The starting design is an antibody Fv that sits against a bacterial SnoaL-like domain-containing protein, mainly through its heavy-chain loops. All structures and binding outcomes here are computed predictions, not measurements.

Target: MPPEDIVAGQLAAYNRRDLEQFLSYYADPVRLCSFPSGEELADLSGPAFRPRYQALFESSPNLRATVSSRITLGDIVIDEELVTGFMGDRTIQAVAIYQVGPDKIERVWFVDRGLAARDQRREEQQ

Starting design: VH: QVQLVQSGAEVKKPGASVKVSCKASGYNFLAHFINWMRQAPGQGLEWMGWILGLHWWTKYADKFQGRVTFTLDTSISTAYMELSRLRSDDTAVYYCAREDHKSRAFDYWGQGTLVTVSS VL: DVVMTQSPLSLPVTLGQPASISCRSSQSVLSDMGNNYLHWYLQKPGQSPQLLIYKASNRASGVPDRFSGSGSGTDFTLKISRVEAEDVGVYYCMQSLHEPYTFGQGTKLEIK

In silico complex, binder last:
């Protein structure tokens, strides 16, 4: 299965809030990390992965992610997403980087929306 | 029953850092935002930002960007707020609160942590 | 930033009499889905704040029915039909539609 088809499959399951189908696209264990730091998000990885997405799907009956931009190169897929219905009626922009193995997603980086250099510059001006 | 229990009072010198903990119990810690507020002596409430453990997403009020960091330890259902480069005007009671995702109200609050910054 | 303006800031009230607190926002706090993300908190002396009213008009669990909230968009009111001694403290409105979340200045309710 092409890497982009695996990522599209998990997105379709996400949009149906089908937890078992969603999990079926991921390796066990899956590693989730912050980008660009590369720090592993232990609270999302391994045994925490199932209960985290269960909580999201239960709290978000209108959850919908749409992809505005996708980049594919080899086993890497990068998606720019707009997520609506997040935890009630919130809207979230996200960028996810997927490393796809032969038939499952093995690693994900979420782009860190905290701009440490920008935050440092503002702090230095005070 | 839902409960947020904060760490004890701190006395700090200007230029130091402080890390306040907020231990949650009685609910699904991952399913709610944790918000941080502060209240200077005799003043009103000021929002500092939120953290969502589901994706390690944070939002900081512009005033605190670059000086504050929110973190979680979900294995013990605990949120942390670290404020660096302390100034005397950072003297305040710091609160954590759970944000209910449907109402966006702060339905449960910690007891508060007094941080005193003095030379 | 959305500025929340409370009136009055000081509210001396006789026991058993009604009380009313106004909160106005500089921008609408009514979401596209029809929710007013405006909430009221009471901070009793020496305590942390507690939720009274959420989404303009809904009483939080355990809040007596003498408390009521009304309003929409930019103009909100908290009413206490008969003030009791336990109602003493500082009342805050807060909006959570726009980031940063912002509080009103507070209204100090005292028994005269």
């Amino acid at each position: 299965m092409p890497p982009e088809d695996i990522v599209a499959g998990q997105l379709a399951a996400y949009n149906r809030r089908d937890l078992e189908q969603f999990l079926s696209y991921y390796a066990d264990p899956v590693r989730l990390c912050s980008f660009p730091s590369g720090e592993e998000l232990a609270d999302l990885s391994g045994p925490a992965f199932r209960p985290r997405y269960q909580a999201l799907f239960e709290s978000s009956p209108n959850l919908r992610a749409t992809v505005s931009s996708r980049i594919t190169l080899g086993d890497i897929v990068i998606d720019e997403e707009l997520v609506t219905g997040f935890m009630g009626d919130r809207t979230i922009q996200a960028v996810a980087i997927y490393q796809v193995g032969p038939d499952k997603i093995e690693r994900v980086w979420f782009v860190d929306r905290g701009l440490a250099a920008r935050d440092q510059r503002r702090e230095e001006q005070q | 029953q839902v409960q947020l229990v904060q760490s004890g009072a701190e006395v700090k010198k200007p230029g130091a850092s402080v890390k306040v903990s907020c231990k949650a119990s009685g609910y699904n810690f991952l399913a709610h935002f944790i918000n941080w507020m502060r209240q200077a002596p005799g003043q009103g409430l000021e929002w500092m930002g939120w953290i969502l453990g589901l994706h390690w997403w944070t939002k900081y009020a512009d005033k605190f960007q670059g000086r504050v960091t929110f973190t979680l330890d979900t294995s013990i259902s605990t949120a942390y707020m670290e404020l660096s480069r302390l100034r005397s005007d950072d003297t305040a009671v710091y609160y954590c609160a759970r944000e209910d995702h449907k109402s966006r109200a702060f339905d449960y609050w910690g007891q508060g942590t007094l941080v005193t910054v003095s030379s | 930033d959305v500025v929340m303006t409370q009136s009055p800031l000081s509210l001396p009230v006789t026991l058993g009499q009604p009380a009313s607190i106004s909160c106005r926002s500089s921008q609408s706090v009514l979401s596209d889905m029809g929710n007013n993300y405006l909430h009221w908190y009471l901070q009793k002396p020496g305590q942390s704040p507690q939720l009274l009213i959420y989404k303009a008009s809904n009483r939080a669990s355990g809040v007596p029915d003498r408390f009521s909230g009304s309003g929409s968009g930019t103009d909100f009111t908290l009413k206490i039909s008969r003030v009791e001694a336990e109602d003493v403290g500082v009342y805050y409105c807060m909006q959570s539609l726009h980031e940063p979340y912002t509080f009103g200045q507070g209204t100090k309710l005292e028994i005269k």

Numbering is sequential along each chain. Binder residues are marked heavy or light, and all others are the target's.

Heavy Leu52, Leu54, His55 and Trp57, in CDR-H2, gather around the target's Phe86, while heavy Leu30 rests on Arg52 in a helix. Heavy Phe33 and His101 meet Met87. At a neighbouring charged patch, heavy Glu99 and light Tyr101 bond to Arg90, and heavy Arg104 and light Tyr37 to Asp89.

## Trial 1

In silico, heavy Asn28Met/Arg104Lys should leave affinity about unchanged, so the start remains the running best. Heavy Met28 only grazes Pro51 and Ala55. Heavy Lys104 lacks the arginine's salt bridge to Asp89 yet keeps a positive charge near Arg90. The pose shifts, and the contacts do not explain why losing the bridge is tolerated.

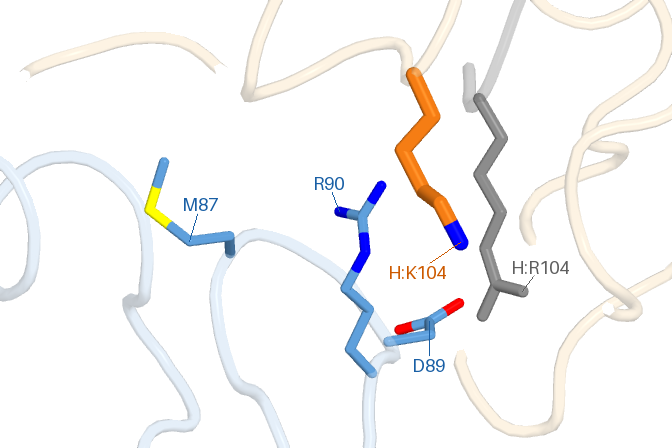
Heavy Arg104Lys, with the old side chain gray, the new one orange, and target Met87, Asp89 and Arg90 blue. Here and below, any dashes link polar atoms that lie close in one sampled model; the text goes by what most predictions agree on, which may be fewer bonds.

## Trial 2

With heavy Phe33Ala/His101Leu in place, predicted binding is weaker than for the running best. Heavy Phe33 lies against Met87 and Arg90, and heavy His101 against Ser59 and Met87. The variant cannot be placed reliably, so its contacts are unknown. Losing the phenyl ring may be costly, but either mutation could be responsible.

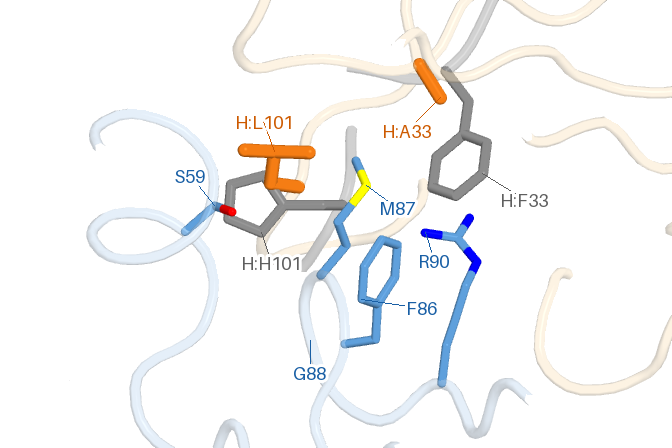
Heavy Phe33Ala/His101Leu near target Ser59, Met87 and Arg90.

## Trial 3

For the heavy Ala31Met/Leu54Val variant, computed binding strength holds about steady, and the running best stays. Heavy Met31 settles against Ala55 and Met87, which alanine only brushes. Heavy Val54 gives up the leucine's packing with Arg52, Leu56 and Phe86 as the pose moves. A gain and a loss may be cancelling.

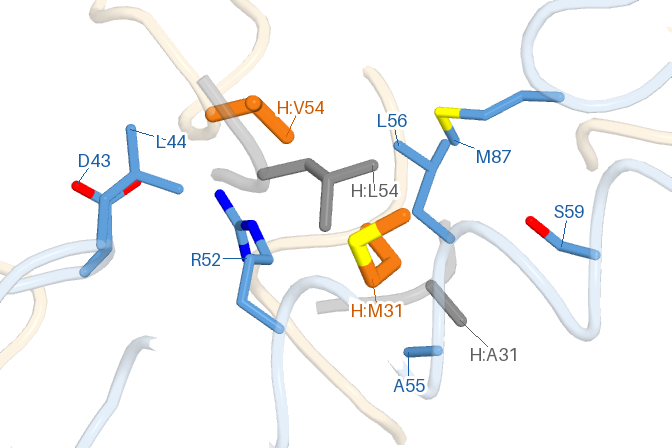
Heavy Ala31Met/Leu54Val near target Arg52, Ala55, Leu56 and Met87.

## Trial 4

Heavy Trp56Asn with light Ser31Thr is predicted to raise affinity, and both are carried forward. Heavy Trp56 leans on Leu41 and Asp43, whereas asparagine just reaches Asp43. Light Thr31 loses the serine's faint contact with Asp89. In the shifted pose, heavy Asn28 hydrogen-bonds to Glu58 and heavy Leu54 meets Ala55. Removing a bulky ring may let the binder seat better on the helix, though neither mutation is tested alone.

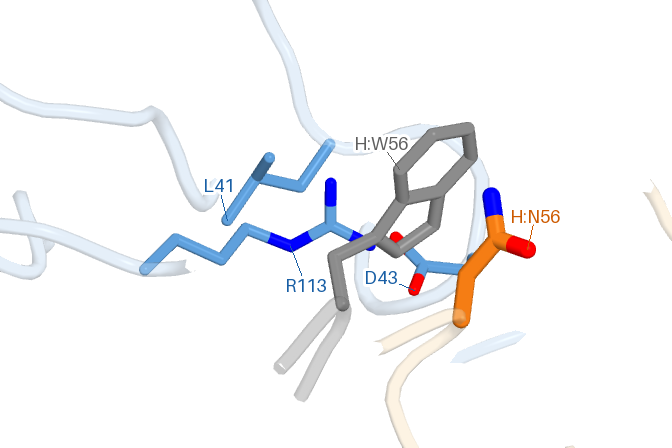
Heavy Trp56Asn near target Leu41, Asp43 and Arg113.

## Trial 5

With heavy His55Phe/His101Asn, the target is engaged better in the model, making this the running best. Heavy Phe55 keeps the histidine's partners, Leu44 and Phe86, and its nonpolar ring plausibly suits them better. Heavy Asn101 retains Met87 but loses Ser59, including a hydrogen bond to its backbone. The bond from light Tyr101 to Arg90 also drops out. The gain belongs to the pair, despite these losses.

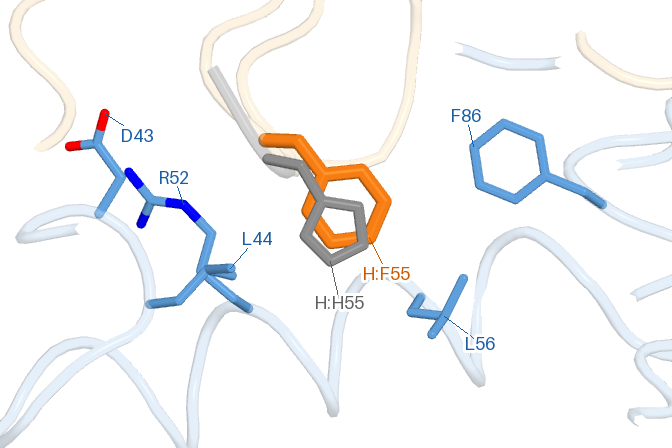
Heavy His55Phe near target Leu44, Leu56 and Phe86.

## Trial 6

For heavy Phe33Asn/Arg104Tyr, predicted binding weakens, and the pair is set aside. Heavy Asn33 merely skims Arg90, where phenylalanine covers both it and Met87. Heavy Tyr104 trades the Asp89 salt bridge for hydrogen bonds, and the altered pose brings in Arg118. These added polar contacts apparently cannot replace the lost ring, the lost charge pair, or both.

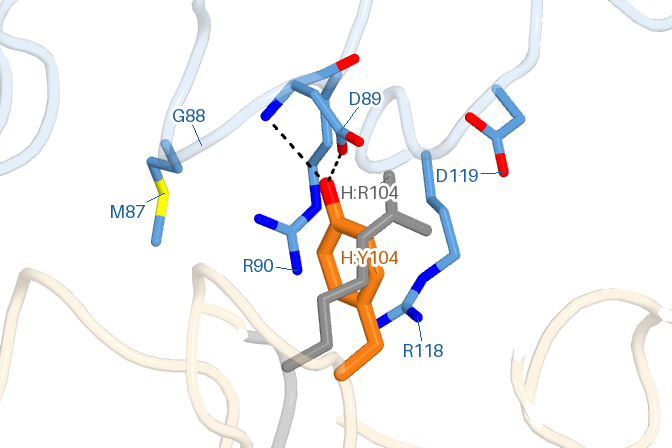
Heavy Arg104Tyr near target Asp89, Arg90 and Arg118.

## Trial 7

In silico, heavy Phe55Val with light Glu99Asp should lower affinity, and neither is kept. Heavy Phe55 lies against Leu44 and Phe86, while valine finds no lasting partner. Light Asp99 exchanges a glancing contact with Arg121 for a backbone hydrogen bond to Gln125, and the pose moves. Valine is probably too short to fill the hydrophobic site.

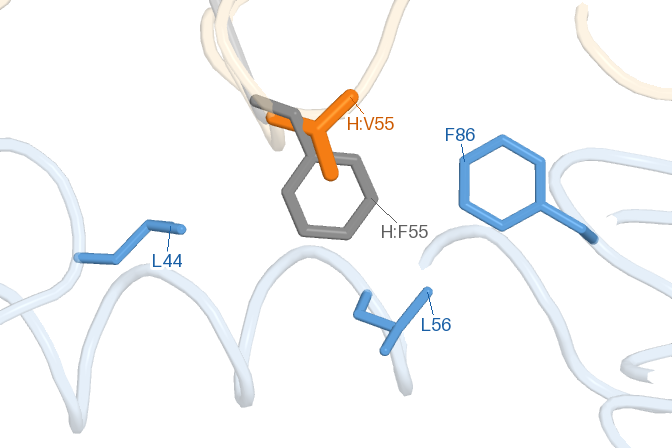
Heavy Phe55Val near target Leu44, Leu56 and Phe86.

## Trial 8

With heavy Leu54Tyr/Lys59Asp in place, modelled binding is far weaker than for the running best. Heavy Tyr54 still meets Arg52 and Leu56, but loses Ala55, Phe86 and the backbone hydrogen bond to Arg52. Heavy Asp59 removes a positive charge near Arg121, which would ordinarily help. Suspicion therefore falls on the tyrosine, whose bulk may force the accompanying change of pose.

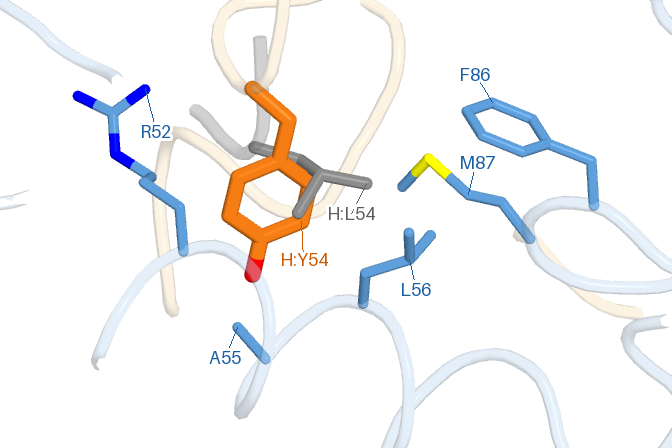
Heavy Leu54Tyr near target Arg52, Ala55, Leu56 and Phe86.

## Trial 9

For the heavy Ala31Gln/Trp57Thr variant, expected binding strength shrinks, so the running best stands. Heavy Gln31 reaches further than alanine, hydrogen-bonding to Glu58 and the backbone of Ala55. Heavy Thr57, however, gives up the tryptophan's contacts with Phe86, Ile92 and Ala117, and the binder repositions. Losing the broad indole surface seems to outweigh the new bonds.

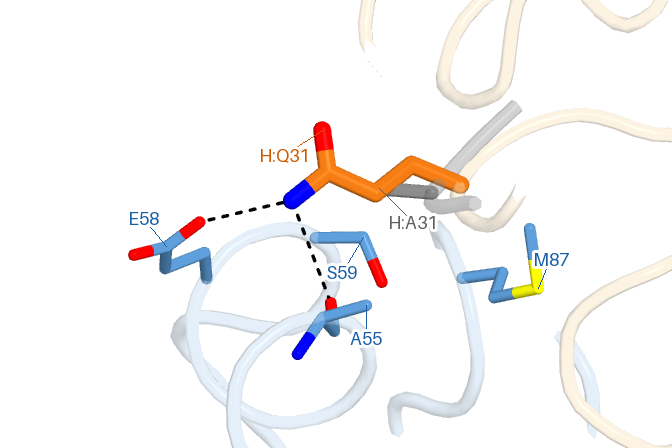
Heavy Ala31Gln near target Ala55, Glu58 and Ser59.

## Trial 10

Heavy Trp57Ser with light Tyr37Phe is predicted to lower affinity sharply, and both are dropped. In the changed pose, heavy Ser57 leaves Phe86, Ile92 and Ala117 behind. Light Phe37, lacking the hydroxyl, loses the hydrogen bond to Asp89 and most of its contact there. Weakening the hydrophobic and charged patches together may explain the size of the fall.

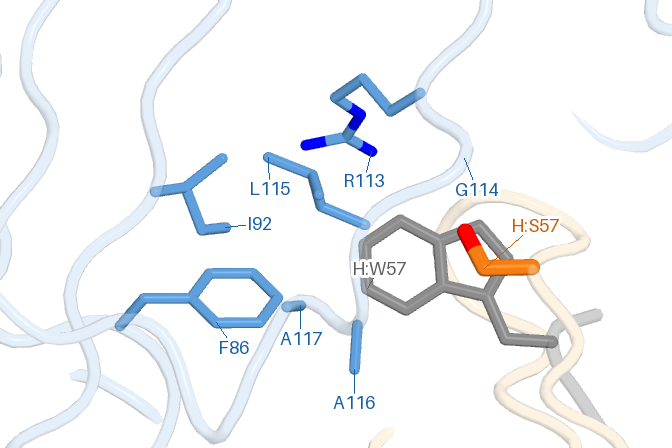
Heavy Trp57Ser near target Phe86, Ile92 and Ala117.

## Trial 11

With heavy Gly53Pro and light Met33Lys, the target is predicted to be engaged better, and this becomes the running best. Heavy Pro53 only brushes Arg52, losing the glycine's backbone hydrogen bond to it. Light position 33 has no stable target contact before or after. The contacts do not explain the gain. Proline might stiffen CDR-H2 in a useful shape, but the lysine could also contribute.

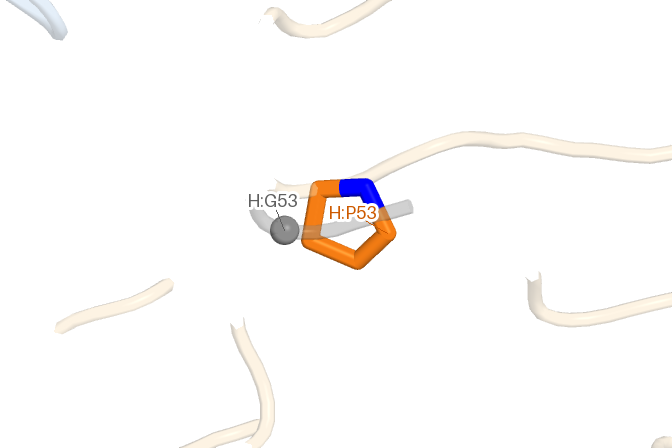
Heavy Gly53Pro, with no target residue close enough to draw.

## Trial 12

For heavy Glu99Arg with light Leu97Val, computed binding strength falls steeply, and neither is retained. Heavy Glu99 forms a salt bridge with Arg90, whereas arginine sets one positive charge beside another. Light position 97 stays clear of the target, so charge reversal is the likely cause. Light Glu99 picks up a bridge to Arg90, apparently without making up the loss.

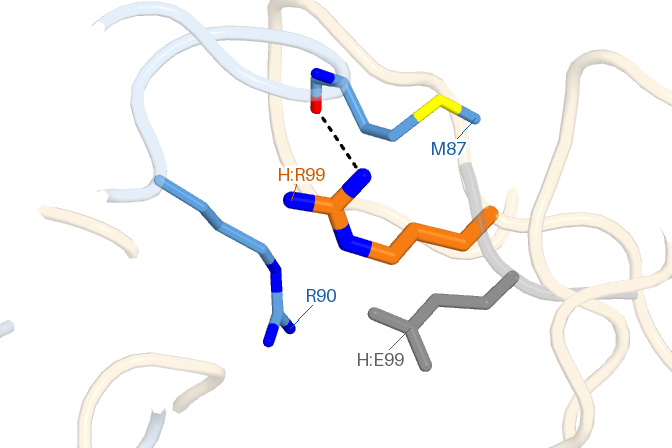
Heavy Glu99Arg near target Met87 and Arg90.

## Trial 13

In silico, heavy Lys102Asp with light Asp32Ser should have little effect on affinity, and the running best is unchanged. Neither position contacts the target consistently, before or after. Elsewhere, heavy Leu52 gains Met87 and light Tyr37 loses its packing against Asp89. Charge changes seem easier to tolerate where the side chain has no direct partner.

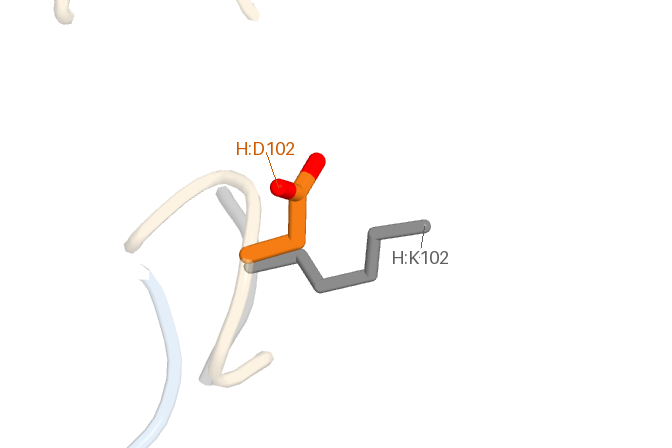
Heavy Lys102Asp, with no target residue within drawing range.

## Trial 14

With heavy Leu30Ile/Phe55Pro in place, predicted binding is far poorer than for the running best. Heavy Ile30 keeps Arg52 but loses Pro51 and Ala55, and heavy Pro55 abandons Leu44 and Phe86. As the pose shifts, heavy Leu54 slips off Ala55 and Leu56, and heavy Arg104 loses its Asp89 salt bridge. Proline removes the aromatic surface and may also distort the loop.

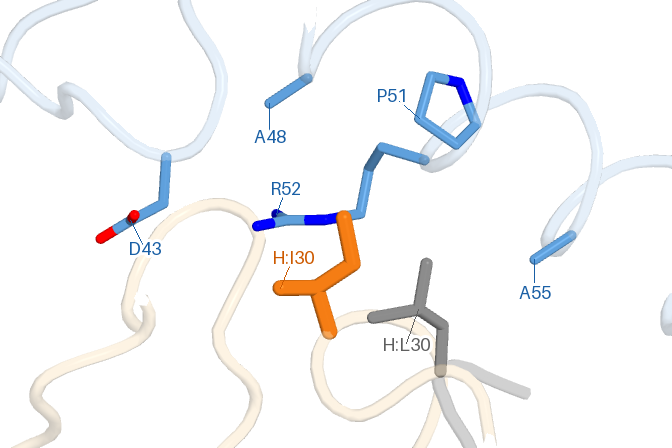
Heavy Leu30Ile near target Pro51, Arg52 and Ala55.

## Trial 15

For heavy Leu52Ile with light Tyr37Arg, modelled binding weakens, and the pair is not kept. Heavy Ile52 contacts Met87 in place of Phe86. Light Arg37 forms a salt bridge with Asp89, replacing the tyrosine's hydrogen bond and packing. The cost may lie in leaving Phe86, or in swapping a rigid ring for a flexible, strongly hydrated side chain.

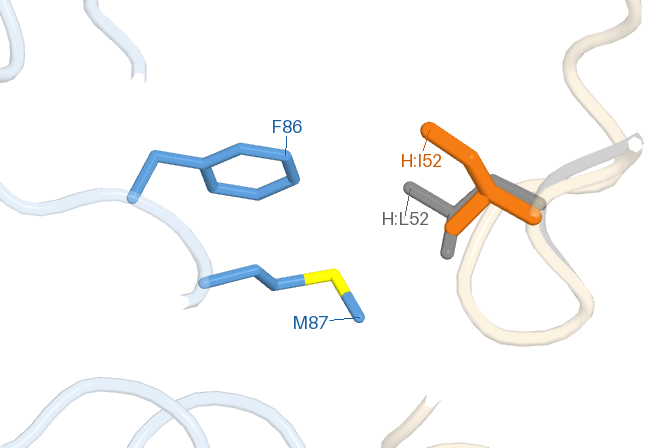
Heavy Leu52Ile near target Phe86 and Met87.

## The overall best

The best design in the series comes from trial 11 and is predicted to bind far better than the start. It carries heavy Gly53Pro/His55Phe/Trp56Asn/His101Asn and light Ser31Thr/Met33Lys, and its interface is modelled with confidence.

Final design: VH: QVQLVQSGAEVKKPGASVKVSCKASGYNFLAHFINWMRQAPGQGLEWMGWILPLFNWTKYADKFQGRVTFTLDTSISTAYMELSRLRSDDTAVYYCAREDNKSRAFDYWGQGTLVTVSS VL: DVVMTQSPLSLPVTLGQPASISCRSSQSVLTDKGNNYLHWYLQKPGQSPQLLIYKASNRASGVPDRFSGSGSGTDFTLKISRVEAEDVGVYYCMQSLHEPYTFGQGTKLEIK

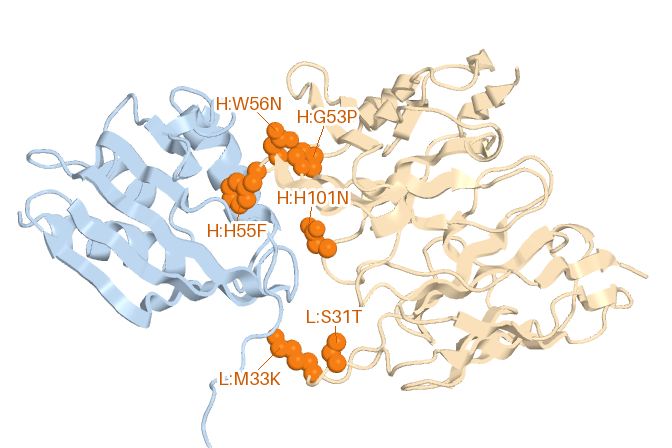
The whole final complex, with the target pale blue, the binder pale orange, and side chains that differ from the start as orange spheres.

## What the predictions favor

Because mutations come in pairs, preferences at single positions are inferences. The predictions favor a hydrophobic cluster around the target's Phe86: leucines at heavy 52 and 54, phenylalanine at heavy 55 reaching Leu44, and tryptophan at heavy 57 reaching Ile92. Flanking it, heavy Leu30 lies along the helix and heavy Phe33 covers Met87 and Arg90. The best design also has proline at heavy 53 and small, polar asparagines at heavy 56 and 101.

At the charged patch, they favor an acid at heavy 99 facing Arg90 and tyrosine at light 37 facing Asp89. In the final model, light Tyr101 also bonds to Arg90 and heavy Arg104 to Asp89, although a variant with heavy Lys104 is tolerated.

The changes to avoid are small side chains at heavy 33, 55 or 57, tyrosine at heavy 54, and positive charge at heavy 99. Extra hydrogen bonds elsewhere are not predicted to repay the loss of aromatic packing around Phe86 and Met87.